The target is a HIT family protein from a Betaproteobacteria bacterium.

Target sequence: MSILSILMKSDKDEPSSAPRSDCSFCVPKKEMVIWRGAFWRLIDASEAATPGFLRLIVNRHVTELSWLAKPEREQLFSLLQVIDESMRQELKPTKINIASLGNQVPHMHWHIIPRWHDDPYFPQSIWSTSQTLCKSGVLARNAQLSGGAGPHQTICHRLPADI

Starting binder sequence: MKIMSDEELVEKLEKVAEKMGLEVEIYDDEGIKYVILSLINFTQETFDLLVFLKERFDLDDMIIDFDEDRKEDEVALENDDIVIIFVFTKEED

The two are predicted to dock like this:
Amino acid sequence: MSILSILMKSDKDEPSSAPRSDCSFCVPKKEMVIWRGAFWRLIDASEAATPGFLRLIVNRHVTELSWLAKPEREQLFSLLQVIDESMRQELKPTKINIASLGNQVPHMHWHIIPRWHDDPYFPQSIWSTSQTLCKSGVLARNAQLSGGAGPHQTICHRLPADI
Amino acid sequence: MKIMSDEELVEKLEKVAEKMGLEVEIYDDEGIKYVILSLINFTQETFDLLVFLKERFDLDDMIIDFDEDRKEDEVALENDDIVIIFVFTKEED
């Protein structure tokens, strides 16, 4: 028995993971799904100021890492790594921000955000209100991503089908 | 909620690090405590530790940085008072 299994023994019950009508990830209005597996899905979350922004979302309504099912937990890091590698190769960003933030929608999801020196927020996070000096790269990247056959489609080929 | 003092968190991490053969560095900067855990490989046990620390100590943000050039990946768990960073050395591409 590992030390972690001893420390993780708990009498807490798993919360319900049934879909919730008040959850925007359970009942999405508009999602651009670029890949869907059995446990996770990847959506295009790009906005004009954040071209290439992706979200990896667990399919079940799960709010905390500790309540991810074993296959969900086992896949998470490798999915993020494949997404990061694909984004790095196809978009060549200066940096990729990957985060799960606790005060957002209570449904487990990850932001994957390509960053460039000339994006509107660099070096600040995209959730900061301090805006940047230059926007010329944003227009070029938005144009590059339009048309449907861009880097997001390449990512789909690198992710495991139906897992 | 799972709440633990910063000193209790550090003591637990030092004990876990000793058992797992990890290197630990701890310092304060601008009122935030930093705990750096250096690992050789990312494993499922490492993920289980991350899940445990995030839940037990109310570390509500998780940030990942894959560093192709330095062959090191970082996973940070944080709240307003403390940042715990796992540094993983990649041994194979």

All structures and binding effects described here are predicted by computation, not measured.

## Mutant 1

The binder takes Gln44→Tyr and Phe66→Thr. Gln44 only grazes target Glu74, while Phe66 nestles among target Phe77, Leu80, Gln81, Asp84 and Ile98. The predicted takeaway is that binding deteriorates sharply, with no reliable pose for the complex. Threonine probably cannot fill the space the ring occupies, though Tyr44 may share the blame.

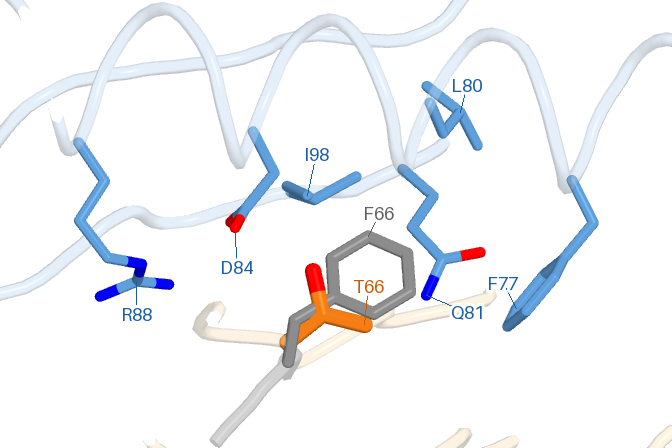
Phe66→Thr overlaid on the earlier pose near target Phe77, Leu80 and Ile98, with the old side chain gray, the new one orange and target residues blue. Each close-up shows one of several predicted models, with close polar atoms joined by dashes; some don't hold up in repeat predictions, and the text doesn't count them.

## Mutant 2

Glu55→His replaces a hydrogen-bond partner of target Ser66. Ile64→Leu alters a strand residue that pairs with the backbone of target Ile98 and touches target Phe77 and Trp110. Were the binder to take on both, a large loss of binding would be expected. No dependable pose emerges. Isoleucine's β-branched shape may suit the strand better, but the two effects cannot be separated.

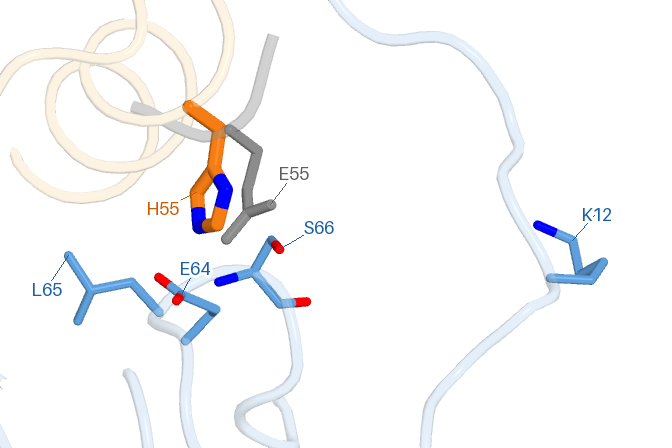
Glu55→His near target Lys12, Glu64 and Ser66.

## Mutant 3

The substitutions are Lys19→Glu, at a helix position that skims target Ile3, and Asp48→Glu, where the aspartate forms a salt bridge with target Arg73. In the prediction, this mutant performs far better than the running best, and it takes over that role.

Glu48 keeps the salt bridge and also lies against Arg73, plausibly thanks to its extra methylene. Binder Gln44 settles against target Glu74 and Phe77. Glu19 makes no lasting contact here, but neither substitution is tested alone.

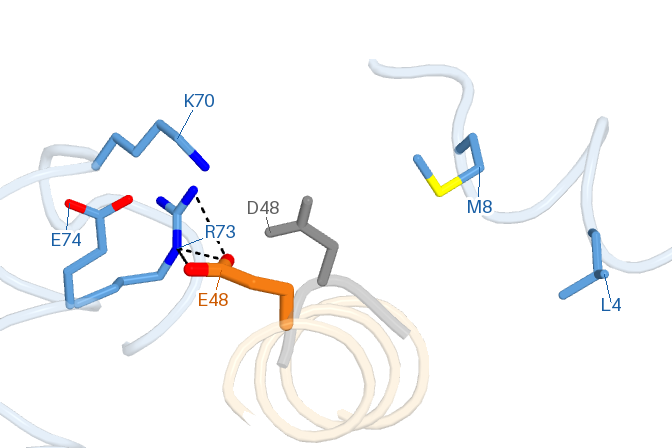
Asp48→Glu near target Lys70, Arg73 and Glu74.

## Mutant 4

Phe47→Met changes a ring resting on target Leu76 and Phe77. Glu55→Arg reverses a charge that now pairs with target Lys12, beside target Ser66. Together they greatly weaken predicted affinity.

Met47 keeps Phe77 but loses Leu76. Arg55 hydrogen-bonds to target Ser10, yet brings a positive charge close to Lys12. Reduced hydrophobic packing and charge repulsion could both contribute.

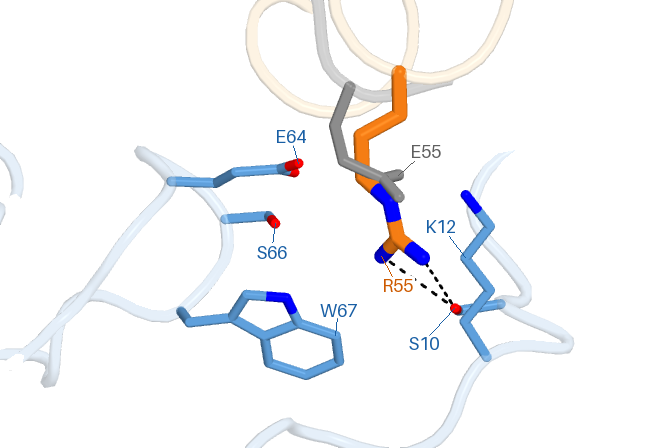
Glu55→Arg near target Ser10, Lys12 and Ser66.

## Mutant 5

Glu55→Ala removes the carboxylate by target Lys12 and Ser66, and Phe57→Tyr adds a hydroxyl to a ring touching target Leu7. Computed affinity seems about the same, so the running best stands.

Both new residues make only faint contact, while binder Met20 and Leu22 meet target Ile3. The Glu55 salt bridge appears dispensable, at least in this combination.

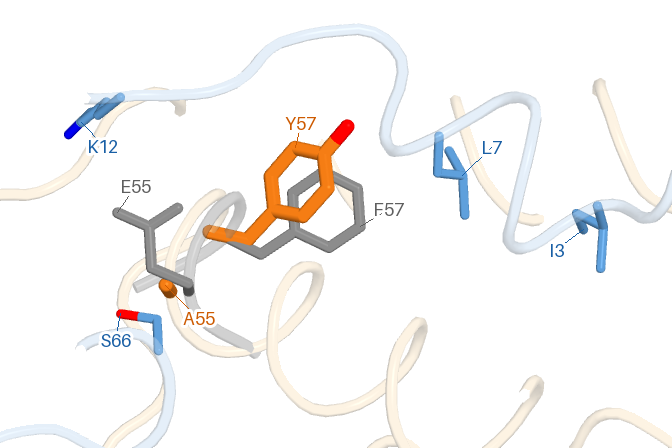
Glu55→Ala and Phe57→Tyr near target Leu7, Lys12 and Ser66.

## Mutant 6

Met4→Phe changes a loop residue with no persistent target contact, and Lys12→Arg changes a binder helix residue touching target Ile3. All told, the mutant is predicted to bind much as before, and it is set aside. Neither new side chain engages the target steadily, which suggests that both positions are peripheral.

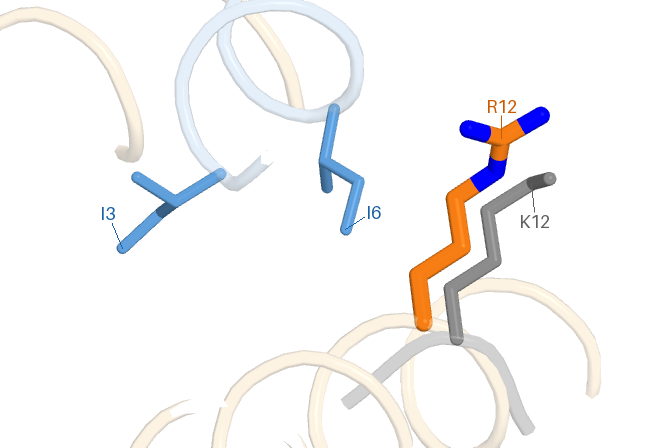
Binder Lys12→Arg near target Ile3 and Ile6.

## Mutant 7

Val16→Leu lengthens a side chain touching target Ile3, and Gln44→Phe puts a ring where glutamine meets target Glu74 and Phe77. Here the takeaway is that predicted binding improves, and this mutant becomes the running best.

Leu16 spans target Ile3, Leu4 and Leu7, the greasy face of a helix. Phe44 keeps the old neighbors and adds target Lys70 and Arg73, whose long side chains can cushion a ring. Both substitutions probably bury more nonpolar surface, though their shares of the gain are unknown.

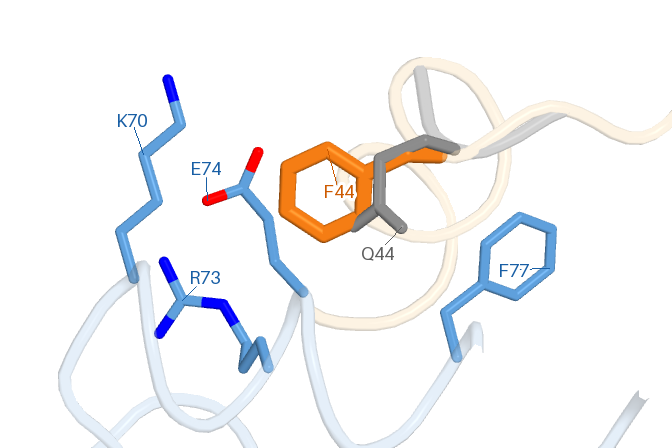
Gln44→Phe among target Lys70, Arg73, Glu74 and Phe77.

## Mutant 8

Leu49→Ala shortens a residue touching target Met8, while Val51→Ile enlarges one against target Leu65, Ser66 and Arg73. Were the binder to adopt them, little change in binding would be expected, and the running best stays.

Ala49 meets target Leu4 instead, and Ile51 keeps the same neighbors. Contacts near the target's N-terminus seem to be traded without net gain.

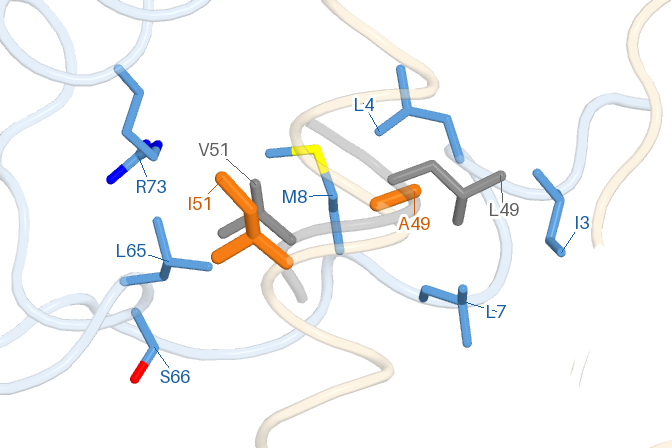
Val51→Ile and Leu49→Ala near target Leu4, Met8, Leu65 and Arg73.

## Mutant 9

Binder Lys12, against target Ile3, and Leu53, against target Leu7, undergo Lys12→Gln and Leu53→Ile. The modelled mutant performs on par with the running best and is not kept. Gln12 still touches Ile3, while Ile53 only brushes Leu7, so that contact can apparently loosen at little cost.

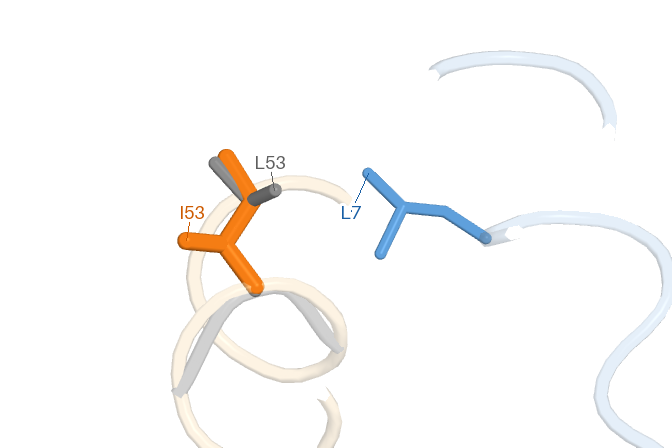
Leu53→Ile beside target Leu7.

## Mutant 10

Arg56→Gln replaces a side chain that hydrogen-bonds to the backbone of target Ile6 and Lys9 and pairs with target Asp11. Phe66→His changes the ring set among target Leu80, Gln81, Asp84 and Ile98. The pair weakens predicted affinity severely.

Gln56 loses those polar bonds. His66 keeps Asp84 and a backbone hydrogen bond to target Arg88, but gives up the rest. As with threonine, a smaller, more polar residue seems to suit this site poorly, although the loss of Arg56 may matter too.

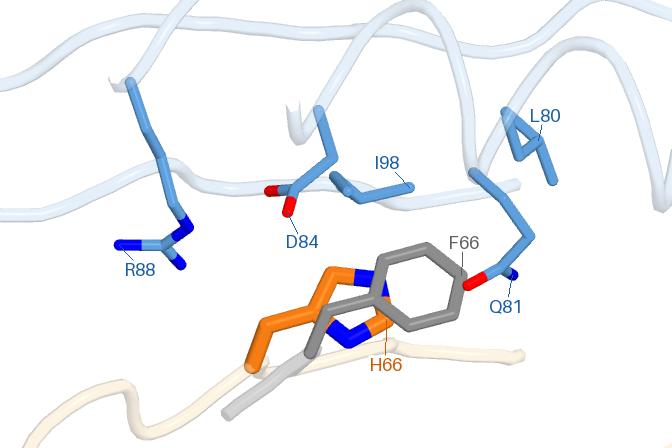
Phe66→His near target Leu80, Asp84, Arg88 and Ile98.

## Mutant 11

Phe44→His changes the ring lying across target Lys70, Arg73, Glu74 and Phe77. Asp61→Val changes a strand residue that touches target Leu101 and hydrogen-bonds to the backbone of target Gly102. Computed affinity seems lower than that of the running best.

His44 no longer reaches Lys70 or Arg73, and Val61 keeps Leu101 but has no side-chain group for hydrogen bonding. Either loss could explain the decline.

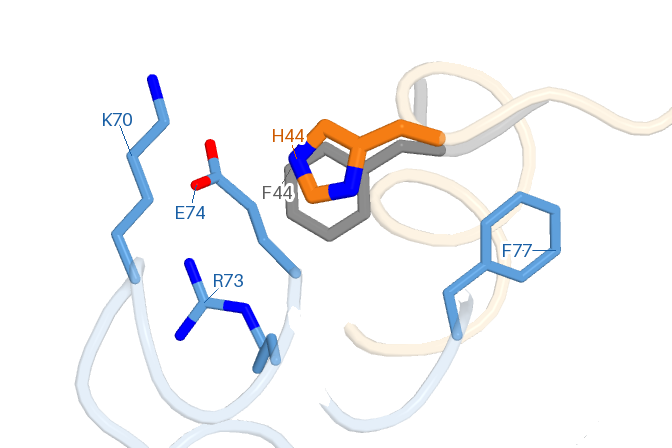
Phe44→His near target Lys70, Arg73, Glu74 and Phe77.

## Mutant 12

Thr46→Asp changes a residue with no stable target contact, and Leu49→Ala again trims the leucine by target Met8. All told, predicted binding is essentially no different, and neither substitution is retained.

Asp46 hydrogen-bonds to target Ser2 and Ala49 meets target Leu4, but binder Glu19 lets go of target Ile3, perhaps offsetting these gains. Position 49 again appears tolerant of a small residue.

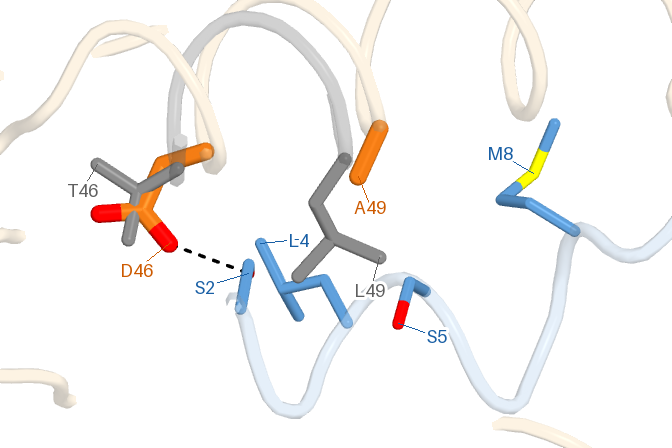
Leu49→Ala and Thr46→Asp near target Ser2, Leu4 and Met8.

## Mutant 13

Phe44→Trp enlarges the ring spanning target Lys70, Arg73, Glu74 and Phe77. Arg56→Lys keeps the charge that faces target Asp11 and the nearby backbone. The computed takeaway is that binding deteriorates.

Despite its size, Trp44 loses Lys70 and Arg73, and Lys56 holds no steady contact. Shape probably matters more than bulk at 44, and lysine's amine may be a poor stand-in for arginine's broad hydrogen-bonding group.

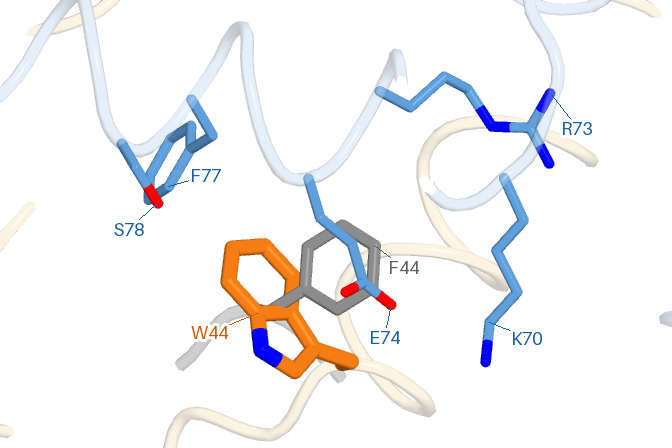
Phe44→Trp near target Lys70, Arg73, Glu74 and Phe77.

## Mutant 14

Glu48→Asp shortens the partner of target Arg73. Lys54→Asp reverses a charge that pairs with target Glu64, beside target Leu65. Were the binder to take on these, the expected result would be a major loss of binding.

No trustworthy pose is found. Asp54 would probably repel Glu64, and Asp48 may give back the gain of mutant 3. The starting binder docks with Asp48, so that reversion alone is unlikely to explain the missing pose.

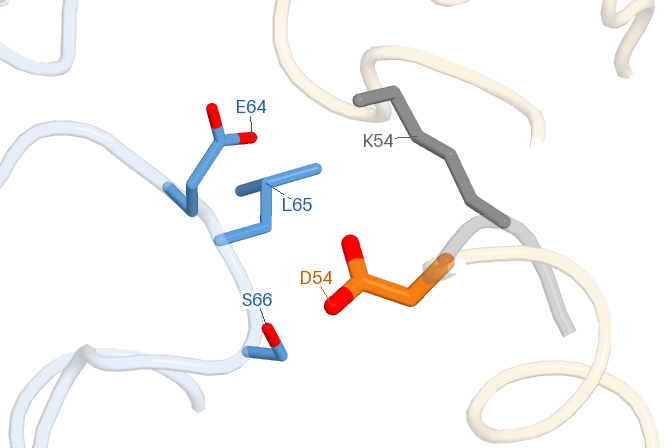
Lys54→Asp overlaid on the earlier pose near target Glu64, Leu65 and Ser66.

## Mutant 15

Glu55→Met removes the hydrogen bond to target Ser66, and Phe66→Ser strips the binder's ring from beside target Leu80 and Ile98. The mutant is predicted to perform far worse than the running best, with no settled binding mode. Since position 55 tolerates alanine in mutant 5, the missing ring is the likelier cause.

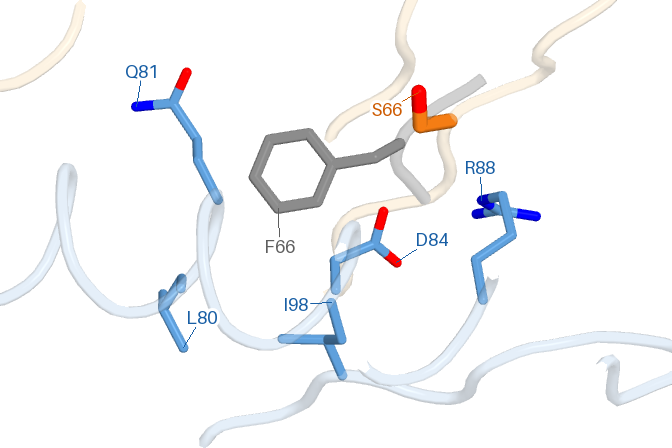
Phe66→Ser overlaid on the earlier pose near target Leu80, Gln81 and Ile98.

## Mutant 16

Glu19→Asp shortens a side chain that now hydrogen-bonds to the backbone of target Ile3 and Leu4. Ile64→Glu introduces a charge against target Ile98 and Trp110. These substitutions drastically weaken predicted affinity, and the pose becomes uncertain. Burying a carboxylate among hydrophobic residues is probably costly, and Asp19 may also fall short of its partners.

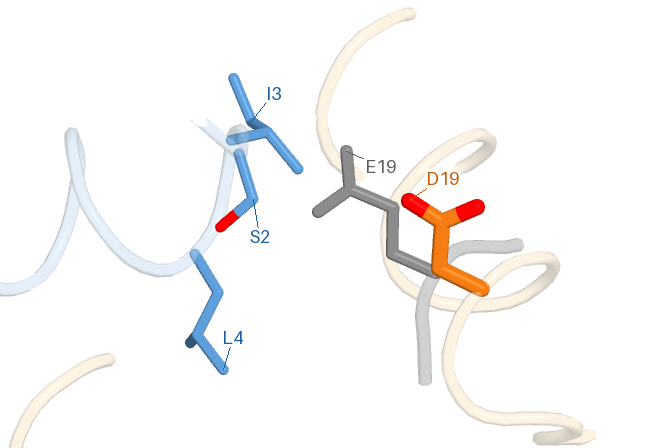
Glu19→Asp overlaid on the earlier pose near target Ser2, Ile3 and Leu4.

## Mutant 17

Glu55→Ala removes the bond to target Ser66, and Ile64→Ala cuts back the side chain against target Ile98 and Trp110. Computed affinity appears much lower, and no convincing pose is obtained. Ala55 is tolerated in mutant 5, so suspicion falls on position 64, where alanine would leave a hydrophobic gap.

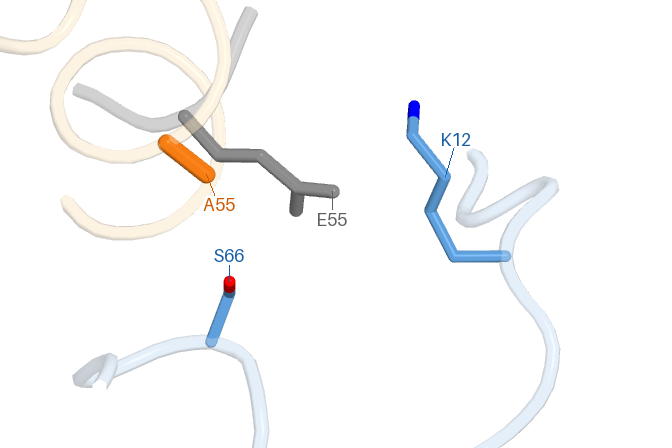
Glu55→Ala overlaid on the earlier pose near target Lys12 and Ser66.

## What the target wants

The best design overall is mutant 7, which carries Val16→Leu, Lys19→Glu, Gln44→Phe and Asp48→Glu. It has a confidently modelled interface and is predicted to bind far better than the starting binder.

Final binder sequence: MKIMSDEELVEKLEKLAEEMGLEVEIYDDEGIKYVILSLINFTFETFELLVFLKERFDLDDMIIDFDEDRKEDEVALENDDIVIIFVFTKEED

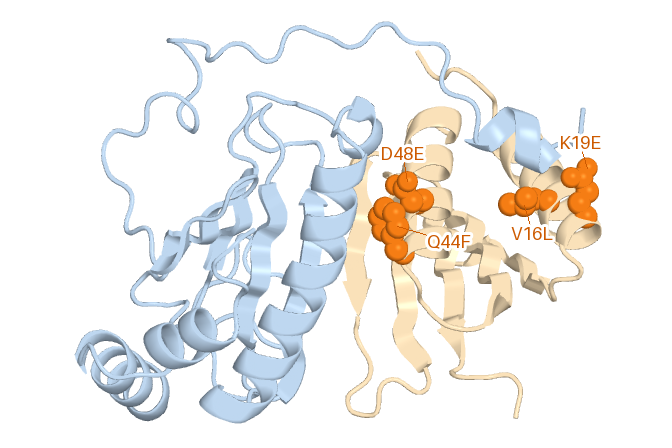
The final complex, with the target pale blue, the binder pale orange and the side chains that differ from the start as orange spheres.

The predictions favor a binder strand that pairs with the backbone of target Ile98, Ser100 and Gly102, anchored by hydrophobic Ile64 and the adjoining ring of Phe66. Every mutant that replaces either anchor fares far worse, even with leucine at 64, though each carries a second substitution.

Along the binder's second helix, they favor phenylalanine at 44 and 47 against target Phe77 and its neighbors. They also favor complementary charges with enough reach: Glu48 for target Arg73, Lys54 for target Glu64 and Arg56 for target Asp11. On the first helix, Leu16 covers the target's hydrophobic N-terminal helix while Glu19 hydrogen-bonds to its backbone.

Binder positions 4, 12, 46, 49, 51, 53 and 57 appear to accept the changes tried, and 55 accepts alanine. The predictions argue against small or polar residues at 64 and 66, histidine or tryptophan at 44, and placing like charges beside target Lys12 or Glu64.